Scientist: The target is inorganic pyrophosphatase from Chlorobiaceae: MNFNPWHHVEIGKEQPHIVNAIIEISKGSKTKYELDKKTGMLKLDRVLFSSVFYPANYGFIPKTLGDDHDPLDIVVLSQCAIVPMCMVRARVVGVMRMIDHGEGDDKIIAVAEDDMSMSNIHNVDEISVHFNSELKHFFEEYKALEQKTVLVEDFQDADTAKEIVTRSIRNYQKTFGVAEEIRPVPVID

The starting minibinder is: QSEPVRIYAKLDPDTRELAIEGLLENGGTEEQWDALEQVLREKGYERLARLAAERRAEWRRRQ

This is the structural model for those sequences.
């Protein structure tokens, strides 16, 4: 298998509190890149139809499998746009839960650990109401001209988000046979 | 339905194909291989089922 950041980048030793995130889409971008799961390359999925731009850096958490059977998505707040494929230490502060095409789709909300402007944010309720509204509006509207409907639920706290991260780690391990997570069979002499 | 069967049944075909390589490279169990091959055959993915059997044989040789 060629290098694939989903499979070959470690989650980080402080998971689920701080995780390595791989950025796909920079803050301010109208270009929707996605990891191509088979090749490990970024693939241009589309240029957004709507007159909206990503309000924060967006990507995925390596070695996770979400309930939607893709790597778990993460929004990474920073004062700066972060280049695609950059690995960022991301402190988990909440989760935005949404329904997309009748499927649940969770997006972890985190701050860049190494951006000092974010150092006082530990839970999603410490992020400005305006930004949270902008993020919710973006995900509800970014497919509007594509005649697709997305329902964004209220944000949930850091503890709920960490539970989702932990579940996604376990789902990944159960699927891809990670040796450190292979459950012991009973030892029989 | 065993837990591995339920897991593999929910995946898309490309992710199931990646699981074949994951079990080979990361270490799997006979139960996981049984479940993956079962799901592939039940869903009509005969080429991938044969690939899984081939990779399983290699996995056994590495044990």

Colleague: All structures here, and all gains or losses of binding, are computed rather than measured.

Scientist: True or false: Ala19Phe would cost the binder some of its binding.

Colleague: True, a large loss is predicted. Ala19, in the binder's second helix, rests against target Phe176, and the mutant has no reliable placement. A ring probably needs more room than this spot offers.

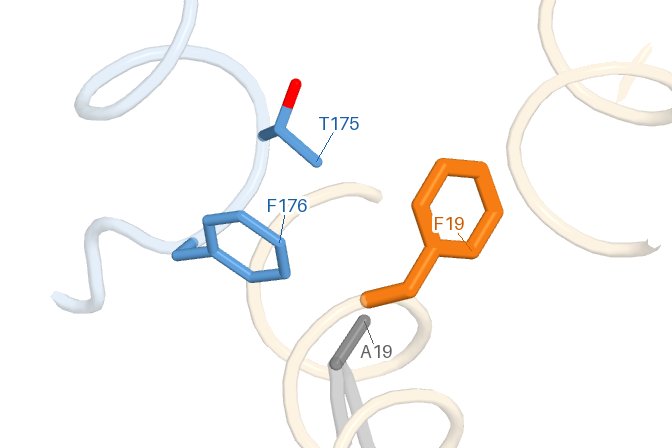
Ala19Phe beside target Thr175 and Phe176, with the old side chain gray, the new one orange and target residues blue. Each close-up shows one of several predicted models, with close polar atoms joined by dashes; only those that persist from model to model count as bonds in the text.

Scientist: How would you categorise Ile7Leu with Leu23Tyr: affinity-enhancing, reducing or neutral?

Colleague: Strongly affinity-reducing, as modelled. In the parent, Ile7 lies against target Lys174 and Thr175, while Leu23 grazes target residues 175 to 177. Either new shape could spoil the fit.

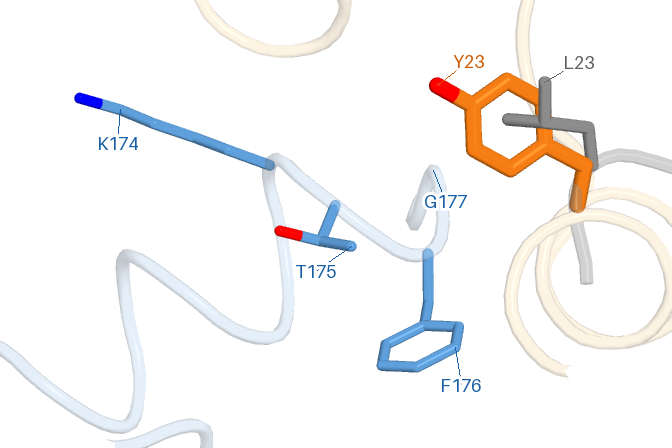
Leu23Tyr near target Lys174 through Gly177.

Scientist: Would Asn26Ser make a stronger or weaker binder?

Colleague: Weaker, by prediction. Asn26 hydrogen-bonds to the backbone of target Phe176 and touches target Val178. Serine may be too short to do the same.

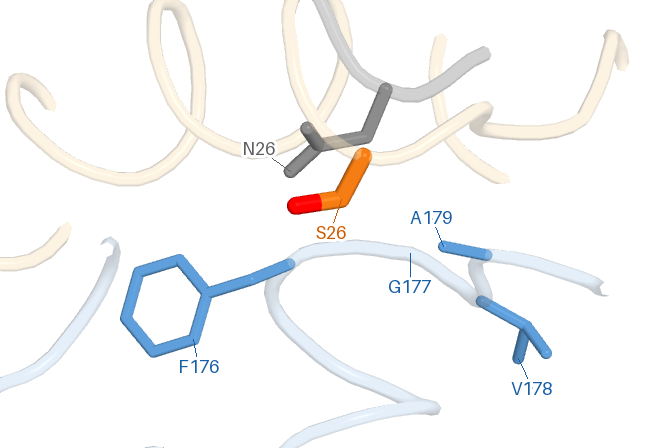
Asn26Ser beside target Phe176 through Ala179.

Scientist: True or false: Ile7Thr with Tyr8Val would cost binding.

Colleague: True, and the computed loss is large. Both first-helix residues contact target Thr175, and Tyr8 hydrogen-bonds to its backbone. Valine's side chain cannot make that bond and threonine offers less nonpolar surface, so both may contribute.

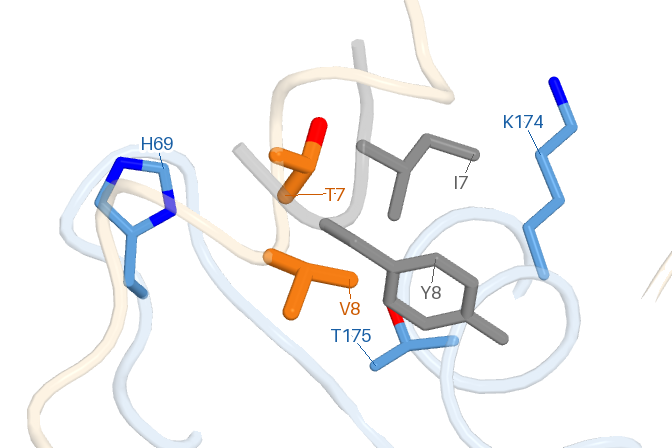
Ile7Thr and Tyr8Val overlaid on the parent's pose, with target His69, Lys174 and Thr175.

Scientist: Which category fits Leu23Thr?

Colleague: Sharply affinity-reducing, in the prediction. Leu23, in the second helix, only brushes the target, so its contacts hardly explain this. A polar, beta-branched residue might unsettle the helix or its packing.

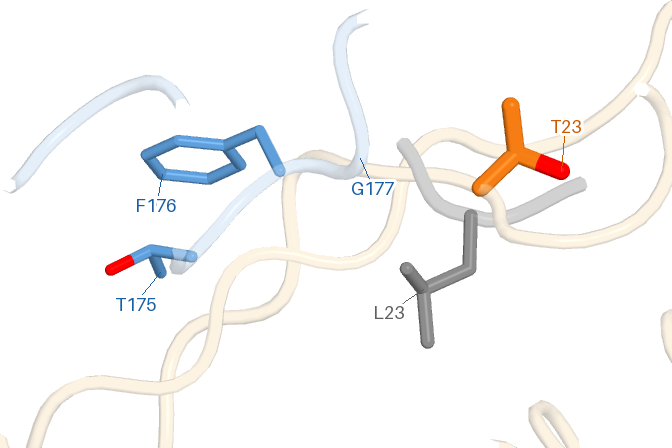
Leu23Thr overlaid on the parent's pose, with target Thr175, Phe176 and Gly177.

Scientist: With Glu3Asp and Gly22Pro, is the binder stronger or weaker?

Colleague: It is expected to be much weaker. Glu3 forms a salt bridge with target Lys174, and Gly22 skims target Phe176. Aspartate has less reach and proline could kink the second helix, but their effects aren't separated.

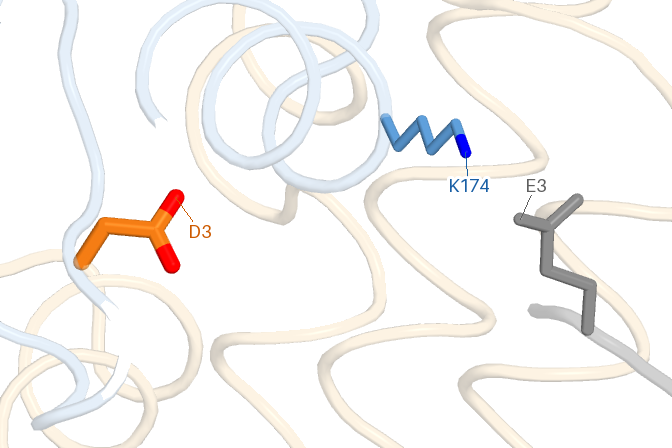
Glu3Asp overlaid on the parent's pose, with target Lys174.

Scientist: True or false: Gly27Val would lose some binding.

Colleague: True, a great deal in the model. This loop glycine makes only glancing contact with target Gly177 and Val178. The loop may need a backbone shape that valine adopts poorly.

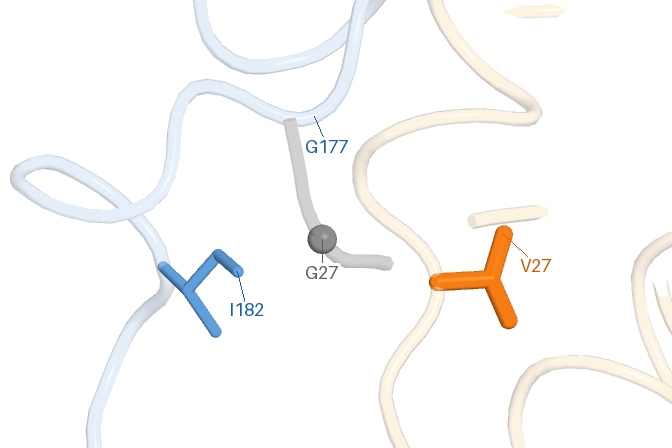
Gly27Val overlaid on the parent's pose, with target Gly177 and Ile182.

Scientist: How would you classify Lys10Phe?

Colleague: As predicted to reduce affinity. Lys10, in the first helix, leans on target His69. A rigid ring may suit that polar neighbour less than a flexible, charged chain does.

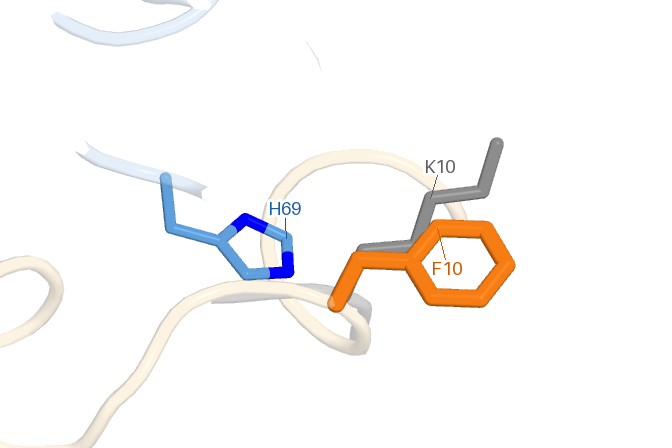
Lys10Phe beside target His69.

Scientist: Would Lys10Arg with Gly22Ala be stronger or weaker?

Colleague: Neither; predicted binding is comparable. Arginine, also long and positive, keeps the contact with target His69, and alanine adds a methyl against target Phe176. With no net gain, the starting design remains the parent.

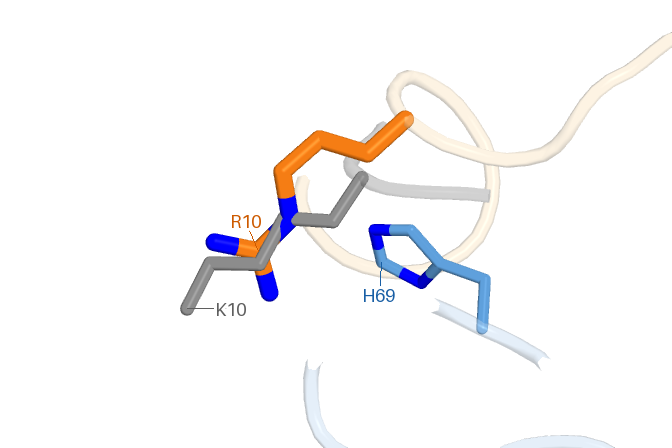
Lys10Arg beside target His69.

Scientist: True or false: Asn26Glu would cost binding.

Colleague: True, modelled binding falls. Asparagine's amide can donate a hydrogen bond, which charged glutamate cannot. Taken with serine, this suggests the bond to target Phe176 needs both suitable reach and suitable chemistry.

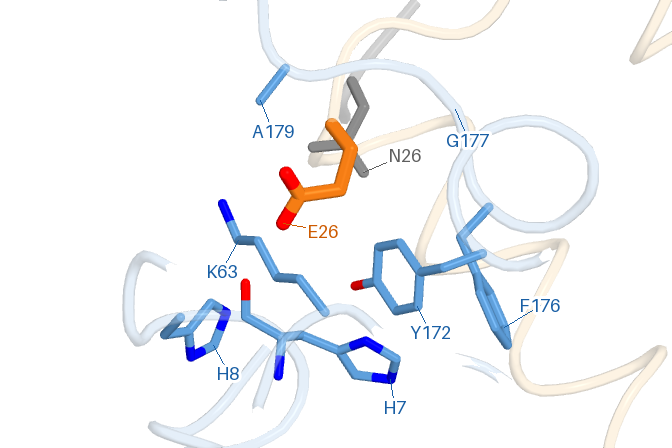
Asn26Glu with target residues including His7, Tyr172, Phe176 and Gly177.

Scientist: Is Glu3Asp with Tyr8Leu enhancing, reducing or neutral?

Colleague: Affinity-reducing, by computation. Leucine lacks the hydroxyl to bond with target Thr175, and aspartate may strain the bridge to target Lys174. Either could be responsible.

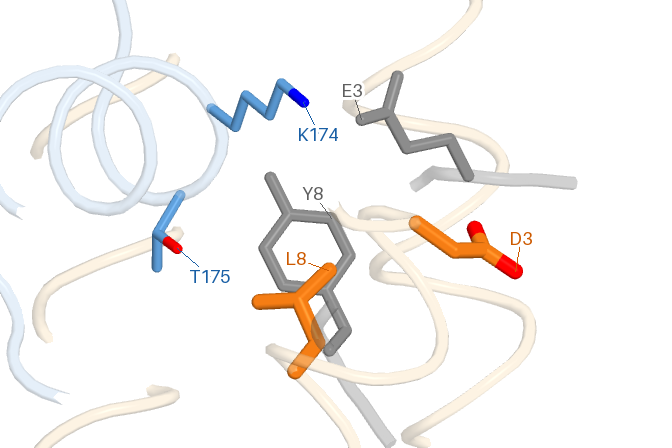
Tyr8Leu and Glu3Asp near target Lys174 and Thr175.

Scientist: If Lys10Ser and Gly27Leu were made, would you call the mutant stronger or weaker?

Colleague: Far weaker, as predicted. Serine may fall short of target His69, and the binder's loop again loses its flexible glycine. The result agrees with Gly27Val, though it doesn't isolate either change.

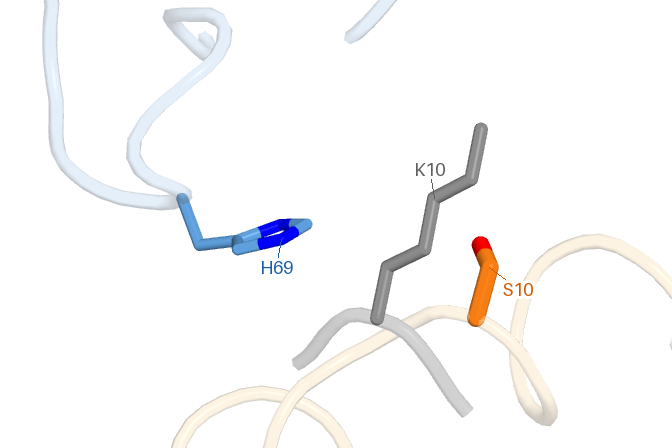
Lys10Ser beside target His69.

Scientist: True or false: Val5Glu with Glu37Gln would cost binding.

Colleague: True, predicted binding drops. These residues, in the binder's first and third helices, have no consistent contact with the target, so the interface offers no explanation.

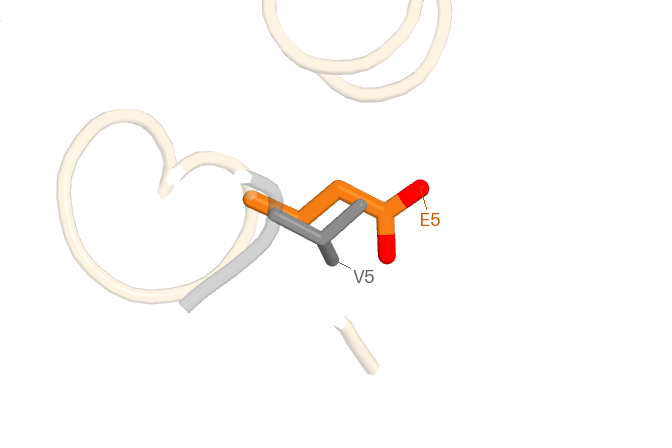
Val5Glu, with no target residue near enough to draw.

Scientist: How would you categorise Gly22Leu?

Colleague: Strongly affinity-enhancing in the prediction, and this mutant becomes the parent. Where glycine scarcely reaches target Phe176, leucine fits against that ring and target Met1 and His7. It plausibly fills a largely nonpolar space that alanine is too small to span, while suiting a helix better than proline.

Other contacts shift too. Binder Leu11 now meets target Phe176, Asp14 meets target Lys38, and Thr15 meets target Trp6 while losing its hydrogen bond to target Lys37. Binder Glu3 and Ile7 no longer pack against target Lys174.

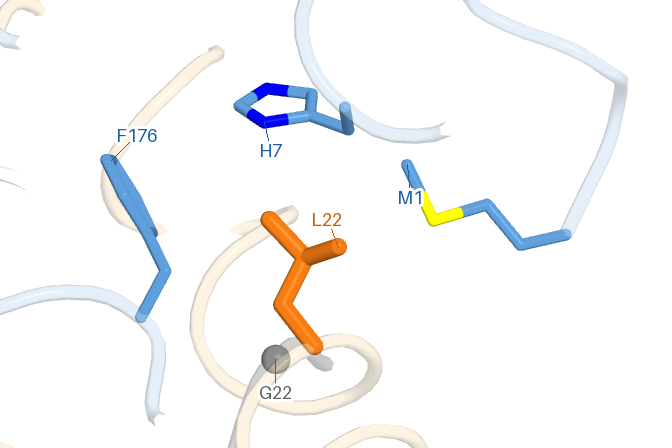
Gly22Leu with target Met1, His7 and Phe176.

Scientist: On that parent, would Leu23Val be stronger or weaker?

Colleague: Much weaker, as modelled. Leu23 now sits against target Phe176. Valine is also nonpolar, but shorter and beta-branched, so leucine's shape and its preference for helices seem to matter.

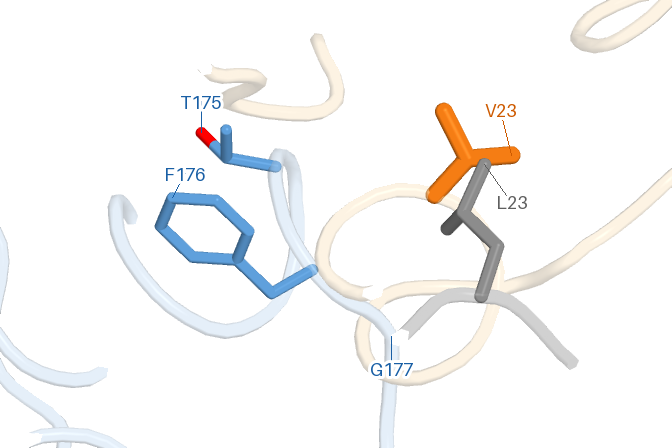
Leu23Val overlaid on the parent's pose, with target Thr175, Phe176 and Gly177.

Scientist: True or false: Pro4Val with Gln32Asn would cost binding.

Colleague: False; predicted binding improves, and both changes are kept. Pro4 has no lasting target contact, whereas Val4 lies against target Lys174. Asn32, in the third helix, retains glutamine's hydrogen bond to that lysine's backbone. The added packing may help, but neither change is tested alone. The gain comes although binder Asn26 loses contact with target Val178 and Asp12 loses its salt bridge to target Lys37. Asp12 also no longer sits near the like charge of target Asp70.

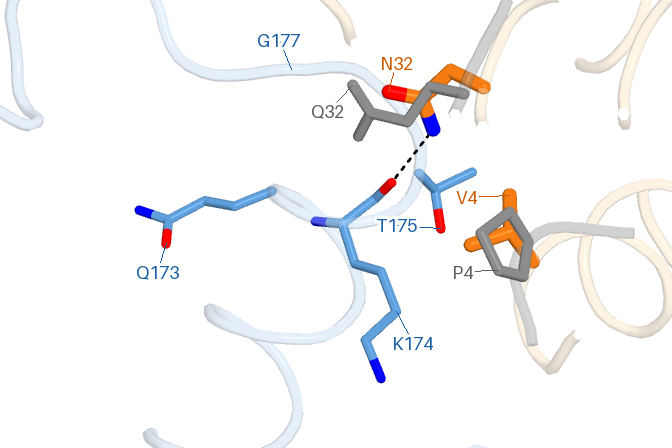
Gln32Asn and Pro4Val near target Gln173, Lys174, Thr175 and Gly177.

Scientist: Which design comes out best overall?

Colleague: The one carrying Pro4Val, Gly22Leu and Gln32Asn. Its interface is confidently modelled, and it is predicted to bind far better than the start: QSEVVRIYAKLDPDTRELAIELLLENGGTEENWDALEQVLREKGYERLARLAAERRAEWRRRQ

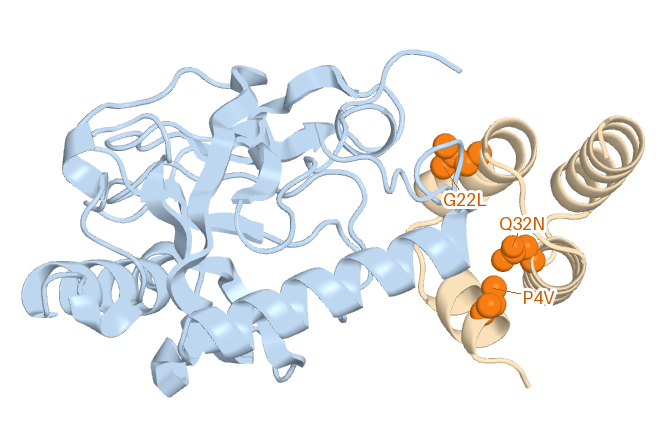
The whole final complex, with the target pale blue, the binder pale orange, and Pro4Val, Gly22Leu and Gln32Asn as orange spheres.

Scientist: So what does this target want from a binder?

Colleague: The predictions favor a mostly nonpolar cradle for target Phe176, built from binder Leu11, Thr15, Ala19, Leu22 and Leu23. Size matters at each spot: position 19 does better small, position 23 prefers leucine, and leucine at 22, reaching target Met1 and His7 as well, gives the largest gain.

They also favor hydrogen bonds to the target's backbone, from binder Asn32 to Lys174, Tyr8 to Thr175 and Asn26 to Phe176. Along the binder's first helix, acidic Glu3 and nonpolar Val4 engage target Lys174, Ile7 covers target Thr175, and a long, positive side chain at 10 appears to suit target His69.

On the binder, they argue against phenylalanine at 19 or 10, beta-branched residues at 23, serine or glutamate at 26, and bulk in place of Gly27. Proline at 22 and replacing Glu3, Ile7 or Tyr8 also look unfavorable, though that evidence comes only from paired changes.